# Designing a minibinder against the toxin RelE

The target is the bacterial addiction module toxin RelE: MEVYFFDDAVERFIDSHDKGIQTKIGRMLVLLERYGNQIGLPYSKKVGKDLFEIRIKGSIEVRIFYTFRRNRIVLLHGFIKKSQKIPKKELEVAADKLNRLV

The starting minibinder is: DPYEAYVRFMIRFFSPNEDEFSGDPEFVEAAIHAIRTLERIAKKNLPSSPEFKKYLDELKELEKAMEKALKKLKAKQ

Here is the predicted structure of the unmutated complex.
Amino acid sequence: MEVYFFDDAVERFIDSHDKGIQTKIGRMLVLLERYGNQIGLPYSKKVGKDLFEIRIKGSIEVRIFYTFRRNRIVLLHGFIKKSQKIPKKELEVAADKLNRLV
Amino acid sequence: DPYEAYVRFMIRFFSPNEDEFSGDPEFVEAAIHAIRTLERIAKKNLPSSPEFKKYLDELKELEKAMEKALKKLKAKQ
Repeated sequence: MEVYFFDDAVERFIDSHDKGIQTKIGRMLVLLERYGNQIGLPYSKKVGKDLFEIRIKGSIEVRIFYTFRRNRIVLLHGFIKKSQKIPKKELEVAADKLNRLV
Repeated sequence: DPYEAYVRFMIRFFSPNEDEFSGDPEFVEAAIHAIRTLERIAKKNLPSSPEFKKYLDELKELEKAMEKALKKLKAKQ
């Protein structure tokens, strides 16, 4: 299944991390392309209607929101998770991008 | 091009060397599948940017390296 970034902000977010985190993101994207949402916990979770997250655990905790559209996977928004609860703001950014997706 | 950024990142991810993936044949099979998908993306986008020709050539080399790595892992059986 083809994967792509919604916008340059996703690329810049990924590029802002060290090689260790980028490598973990790359491995997760290989699995996501192969298995889609069947990758399941602990790697991926549904977080809303048509909204899913990838979970990257390392020196920091990274989350990347994604969706399925027209047999493609679209990475919408990434953030660093600093608390047990996902900030509402981060979900709102992803939901806005999802609603703008053609 | 939203596909160009993704293809560029994945090529960078795969490029270090085959040794990073040598311990897990199931992952190497998934990697080959992902590389072939990236080749399809690069082929579709050739008219939009000359960079996709370079990406396609790099992806073909990565595919060959991963197929060779997979053969080695299976031969250790």

Every structure and outcome here comes from computer prediction, and none has been measured.

## Trial 1

Problem: What do Ala5Lys in the binder's first helix and Phe27Gln in its second do?

Solution: Computed binding goes down sharply, so the starting sequence remains the working design. Ala5 rested against RelE's Phe5 and Glu11, and Phe27 against its Arg27, Val30 and Leu31. The variant has no reliable pose, perhaps because lysine crowds a small site or glutamine cannot replace a hydrophobic ring.

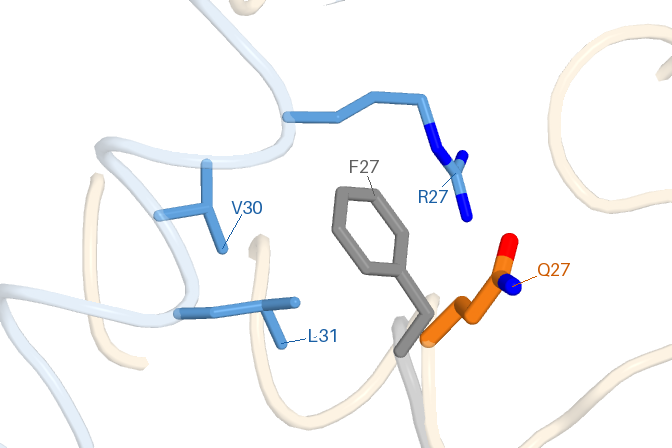
Phe27Gln overlaid on the earlier pose near RelE's Arg27, Val30 and Leu31, with the old side chain gray, the new orange and target residues blue. These views use one predicted model apiece and draw its polar contacts as dashes; a bond that most other predictions lack is treated as absent in the text.

## Trial 2

Problem: How does the binder fare with Pro2Leu near its N-terminus and His33Phe in helix 2?

Solution: The pair is predicted to weaken binding and is dropped. Leu2 keeps proline's contact with RelE's Tyr4 and adds its Phe6. Phe33 still lies against the target's Arg34 but cannot make histidine's hydrogen bond to RelE's Glu33. The binder's Thr37 loses its bond to that glutamate too, so lost polar contacts may outweigh the added packing.

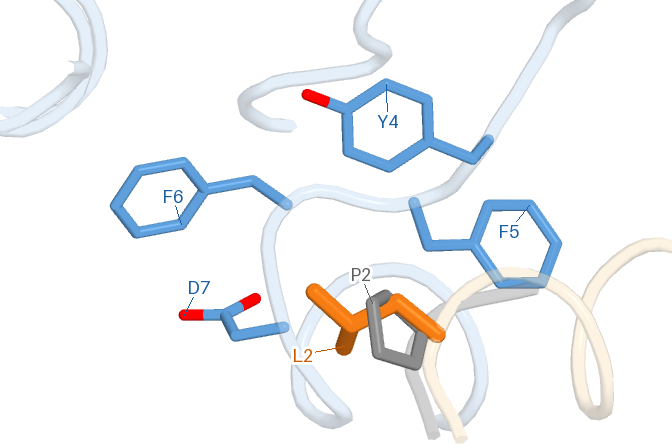
Pro2Leu beside RelE's Tyr4, Phe5, Phe6 and Asp7.

## Trial 3

Problem: What follows from Phe9Leu and Phe14Tyr in helix 1, with Ala30Leu and Lys44Gln in helix 2?

Solution: Computed binding falls steeply, and the swaps are discarded. Phe9 filled a largely hydrophobic patch formed by RelE's Phe5, Ile14, Gln22, Ile25, Gly26 and Leu29, which leucine may underfill. Phe14 touched the target's Val30 and Ala30 its Arg34, while Lys44 made a salt bridge to its Glu2 that neutral glutamine cannot. No dependable pose shows which change matters.

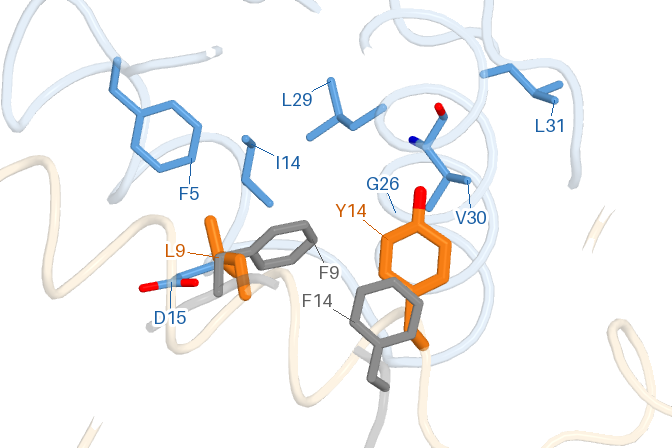
Phe9Leu and Phe14Tyr overlaid on the earlier pose near RelE's Phe5, Ile14, Leu29 and Val30.

## Trial 4

Problem: What about Tyr3Asp in helix 1, Asn17Glu in the following loop, and Ala30Leu and Ala34Ser in helix 2?

Solution: Computed binding goes up, making this the working design. Asp3 gives up tyrosine's packing on RelE's Tyr4 but turns a hydrogen bond with its Arg72 into a salt bridge. Ser34 stays against the target's Val30 and, like the binder's Tyr6, gains a hydrogen bond to RelE's Glu33, while His33 loses its own. Leu30 meets the target's Arg34 as alanine did, and Glu17 only grazes its Lys19. The new polar pairings plausibly outweigh some packing lost by Phe13 and Phe27, though no swap is isolated.

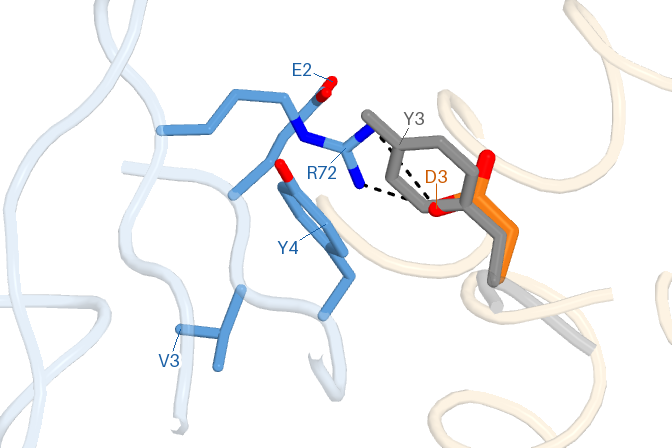
Tyr3Asp with RelE's Glu2, Val3, Tyr4 and Arg72.

## Trial 5

Problem: How do Arg8Gln, Arg12Tyr and Phe13Tyr in helix 1 perform with Ile41Val in helix 2?

Solution: They are predicted to weaken binding greatly and are not kept. Arg8 and Arg12 formed salt bridges with RelE's Glu11 and Asp15, which neutral replacements cannot do. Phe13 covered the target's Thr23, Gly26 and Arg27, and Ile41 touched its Glu2. Lost charge is a likely cause, but the new pose is too uncertain to tell.

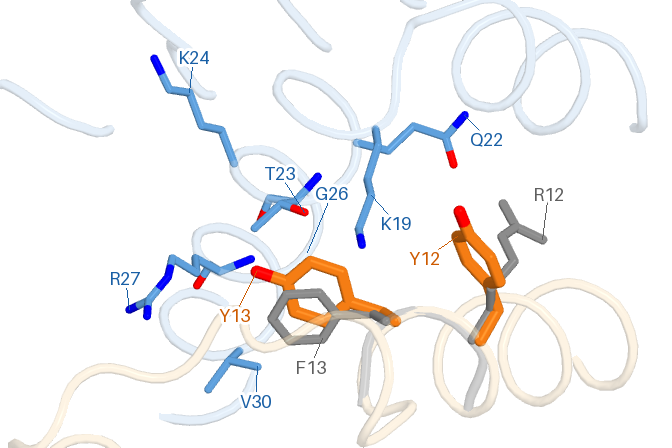
Phe13Tyr and Arg12Tyr overlaid on the earlier pose near RelE's Gln22, Thr23, Gly26 and Arg27.

## Trial 6

Problem: What do Pro2Gly and Asp3Glu do at the binder's N-terminal end?

Solution: Computed binding is essentially unchanged, and the working design stands. Glu3 preserves the salt bridge to RelE's Arg72 and reaches its Tyr4, which Gly2, lacking proline's ring, only brushes. Other contacts are traded, but either acid seems to suit position 3.

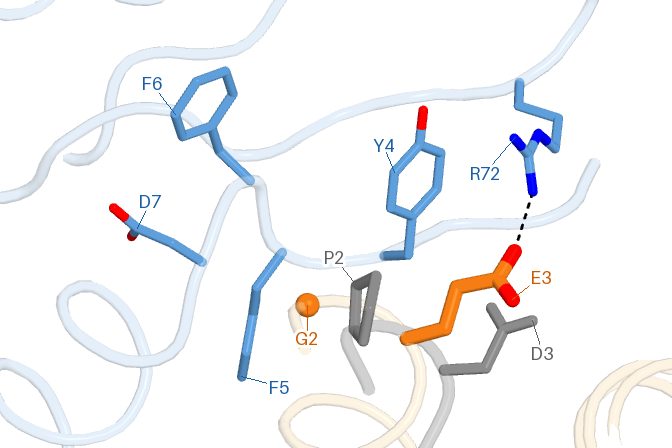
Asp3Glu and Pro2Gly near RelE's Tyr4, Phe5 and Arg72.

## Trial 7

Problem: What comes of Phe13His and Phe14Gly in helix 1, plus Ile41Met and Lys44Ala in helix 2?

Solution: Computed binding drops heavily, and the set is rejected. The two phenylalanines covered RelE's helix from Thr23 to Val30, while Ile41 and Lys44 engaged its Glu2. Histidine is more polar, glycine has no side chain and alanine has no charge. Any of these could explain why no credible pose emerges.

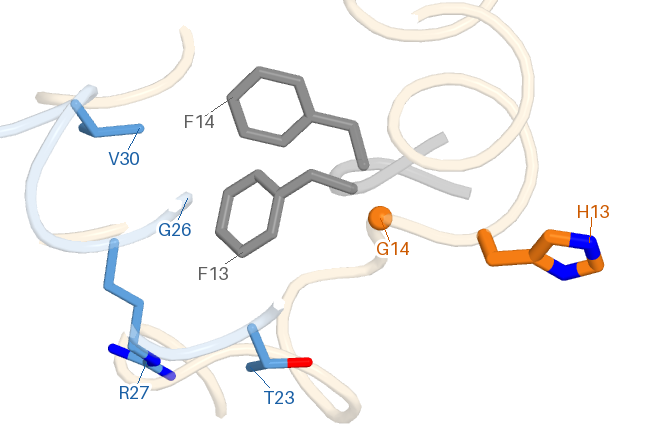
Phe13His and Phe14Gly overlaid on the earlier pose near RelE's Thr23, Gly26, Arg27 and Val30.

## Trial 8

Problem: How does Glu20Asp in the loop fare alongside Ser48Glu in helix 2?

Solution: A large weakening of binding is predicted, so neither is retained. Glu20 formed a salt bridge with RelE's Lys19, whereas Asp20 merely skims its Thr23 and Arg27. Aspartate may be too short to hold that bridge. Position 48 has no stable target contact either way, leaving its role unexplained.

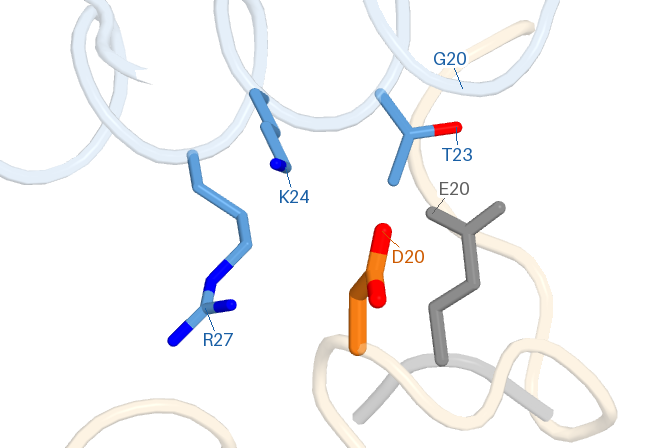
Glu20Asp near RelE's Thr23 and Arg27, with the old binder overlaid on the new pose.

## Trial 9

Problem: What happens with the helix 1 neighbors Ala5Leu and Tyr6Thr?

Solution: Computed binding goes far down, and both are dropped. Tyr6 spanned RelE's Val3, Tyr4 and Phe5 and hydrogen-bonded to its Glu33, a reach threonine lacks. Leucine may also crowd alanine's spot by the target's Phe5 and Glu11. The pose is too unreliable to separate these ideas.

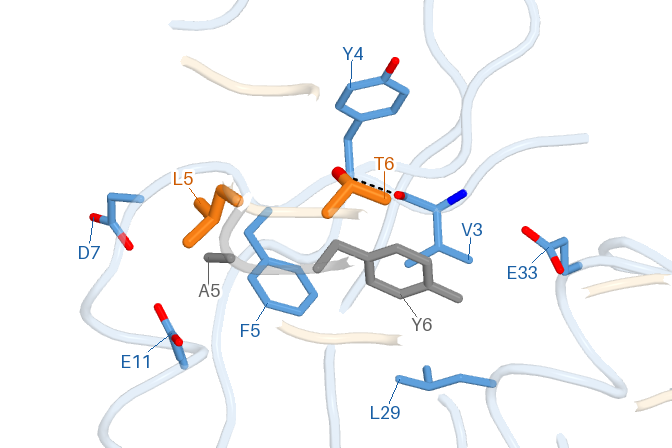
Tyr6Thr and Ala5Leu with RelE's Tyr4, Phe5, Glu11 and Glu33.

## Trial 10

Problem: What do Ala5Gly, Phe27Tyr, His33Tyr and Leu62Ile, spread over all three helices, do together?

Solution: They are predicted to weaken binding severely and are set aside. Gly5 removes a methyl from beside RelE's Phe5. Tyr27 adds a hydroxyl to the ring that met the target's Arg27 and Val30, and Tyr33 enlarges the one against its Arg34. Leu62 had no lasting target contact. Without a trustworthy pose, the cause stays open.

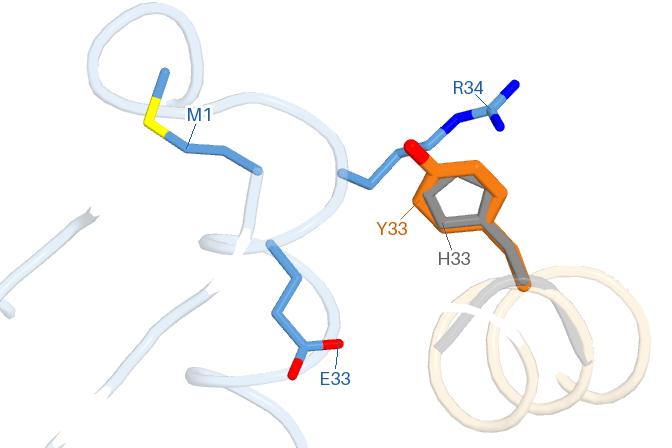
His33Tyr overlaid on the earlier pose near RelE's Met1, Glu33 and Arg34.

## Trial 11

Problem: What is the effect of Phe27Leu and Ala31Glu in helix 2?

Solution: Computed binding declines steeply, leaving the working design as it is. Phe27 lay on RelE's Arg27 and Val30, and Ala31 just reached that valine. The variant cannot be placed with confidence, possibly because it loses the flat ring or brings a charge near a hydrophobic surface.

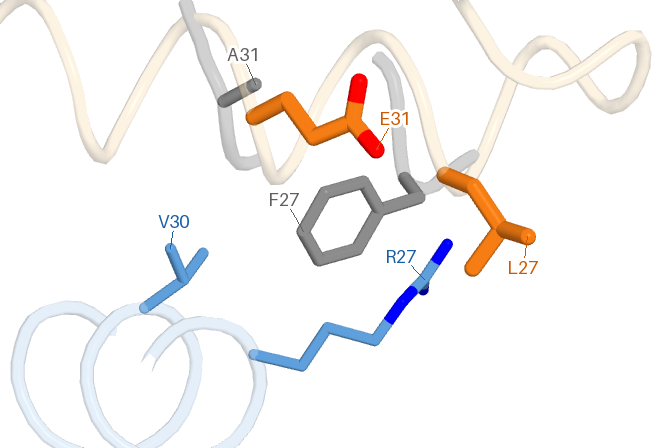
Phe27Leu and Ala31Glu overlaid on the earlier pose near RelE's Arg27 and Val30.

## Trial 12

Problem: How does the binder respond to Ala5Gly, Phe14Leu, Glu17Ser and Phe27Tyr?

Solution: Binding is predicted to weaken greatly, and the swaps are discarded. Leu14 scarcely reaches RelE's Val30, and Tyr27 loses that valine while keeping the target's Arg27. Gly5 loosens contact with RelE's Phe5 and Glu11, and Ser17 loses a faint touch on its Lys19. Uncovering the valine is a plausible cause.

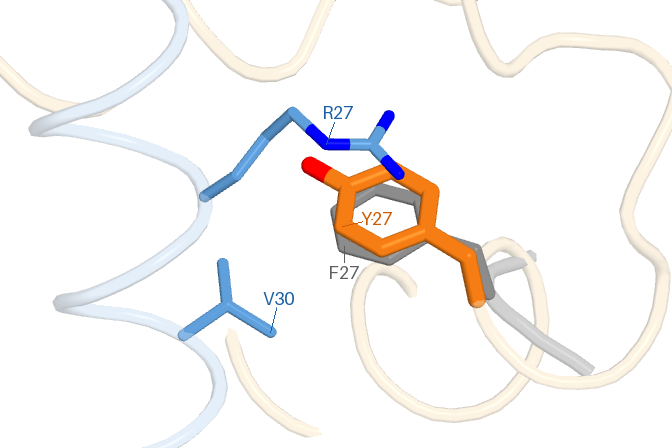
Phe27Tyr beside RelE's Arg27 and Val30.

## Trial 13

Problem: What results from Asp3Ala and Phe9Tyr in helix 1, Asp24Ser in the loop and Leu30Ala in helix 2?

Solution: Computed binding plunges, so none carries forward. Ala3 cannot form the salt bridge to RelE's Arg72, and Tyr9 adds a hydroxyl where phenylalanine met a mostly hydrophobic patch. Asp24 lightly touched the target's Arg27, and Leu30 leaned on its Arg34. No reliable pose identifies the cause.

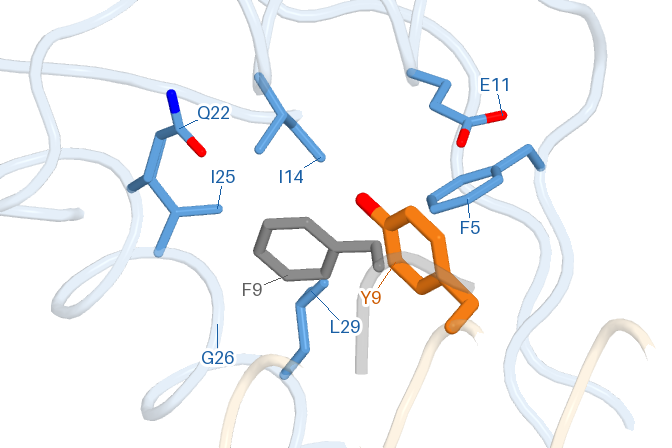
Phe9Tyr among RelE's Phe5, Ile14, Ile25 and Leu29.

## Trial 14

Problem: What do Ala5Gly in helix 1 and Lys44Arg in helix 2 do together?

Solution: The pair is predicted to strengthen binding and becomes the working design. Arg44 keeps the salt bridge to RelE's Glu2, despite nearing its like-charged Arg72. Gly5 hardly touches the target's Phe5 and Glu11. The binder's Tyr6 gains contact with RelE's Leu29, while His33 and Ser34 lose some packing. Glycine may let helix 1 settle differently, but trial 12 showed the same Tyr6 contact with much weaker computed binding, so neither swap earns sole credit.

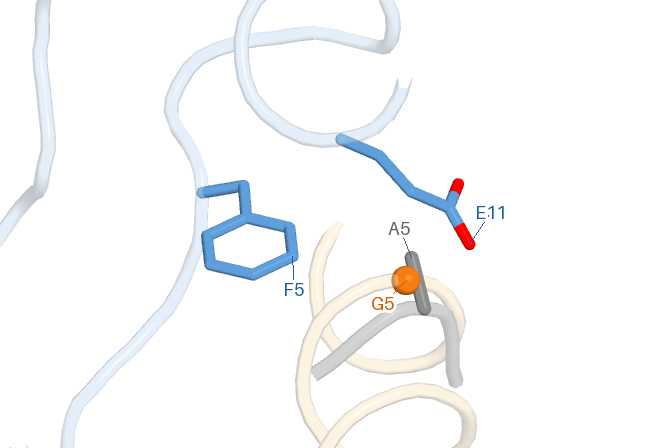
Ala5Gly beside RelE's Phe5 and Glu11.

## Trial 15

Problem: How do Asp3Asn, Tyr6Phe and Phe9Asn in helix 1 fare with Ser34Asp in helix 2?

Solution: Computed binding goes down drastically, and the set is dropped. Asn3 lacks the charge that paired with RelE's Arg72, and Asn9 is small and polar for phenylalanine's hydrophobic site. Phe6 and Asp34 remove both hydroxyls that bonded to the target's Glu33, which aspartate may also repel. With no convincing pose, these remain inferences.

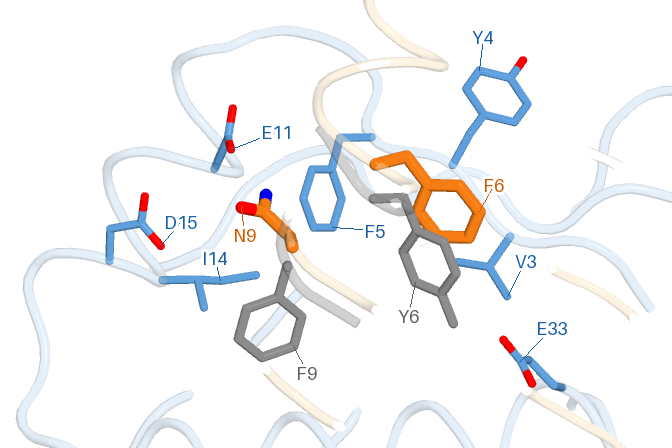
Tyr6Phe and Phe9Asn overlaid on the earlier pose near RelE's Tyr4, Phe5, Ile14 and Glu33.

## Trial 16

Problem: What happens with Thr37Leu and Ile41Val in helix 2?

Solution: These swaps are predicted to weaken binding markedly and are not kept. Thr37 only grazed RelE's Glu2, whereas Leu37 presses on its Glu2 and Glu33. Val41 retains isoleucine's contact with the target's Glu2. Elsewhere, Tyr6 loses RelE's Leu29 and Asp24 loses a salt bridge to its Arg27, suggesting that a bulky hydrophobe between two acids may shift the binder.

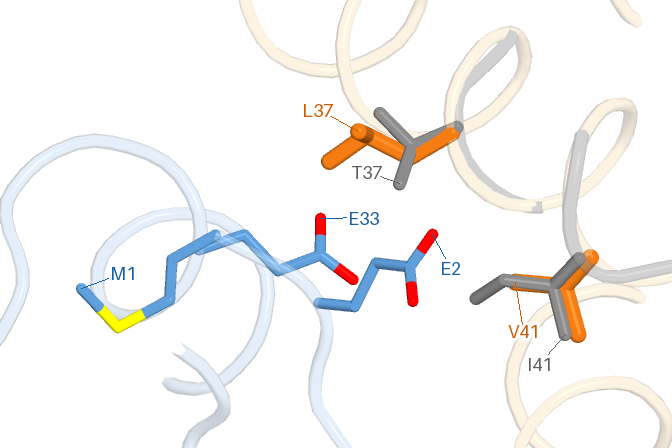
Thr37Leu and Ile41Val near RelE's Met1, Glu2 and Glu33.

## What RelE wants from a binder

The best design comes from trial 14 and carries Tyr3Asp, Ala5Gly, Asn17Glu, Ala30Leu, Ala34Ser and Lys44Arg. Its interface is confidently modelled, and its computed binding is far stronger than at the start.

The final sequence is: DPDEGYVRFMIRFFSPEEDEFSGDPEFVELAIHSIRTLERIAKRNLPSSPEFKKYLDELKELEKAMEKALKKLKAKQ

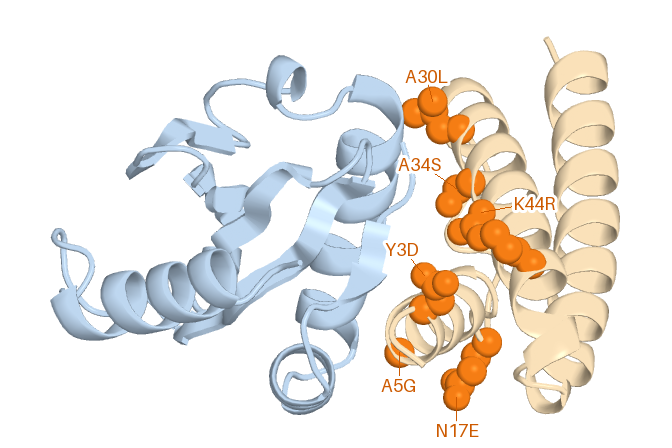
The final complex, with RelE pale blue, the binder pale orange and side chains that differ from the start as orange spheres.

The predictions favor an aromatic core. The binder's Tyr6 lies along RelE's first strand, Phe9 fills the patch around the target's Ile14 and Leu29, and Phe13, Phe14 and Phe27 cover its helix from Thr23 to Val30. Hydroxyls on Tyr6 and Ser34 serve the target's Glu33, while Leu30 and Ile41 add packing.

Around that core, they favor matched charges: an acid at binder position 3 for RelE's Arg72, Glu20 for its Lys19 and Asp24 for its Arg27, with Arg8, Arg12 and Arg44 facing its Glu11, Asp15 and Glu2.

The models argue against replacing the core rings, neutralizing salt bridges, shortening Glu20 or adding bulk at positions 5 and 37. Because swaps always came in groups, each warning is an inference about its position.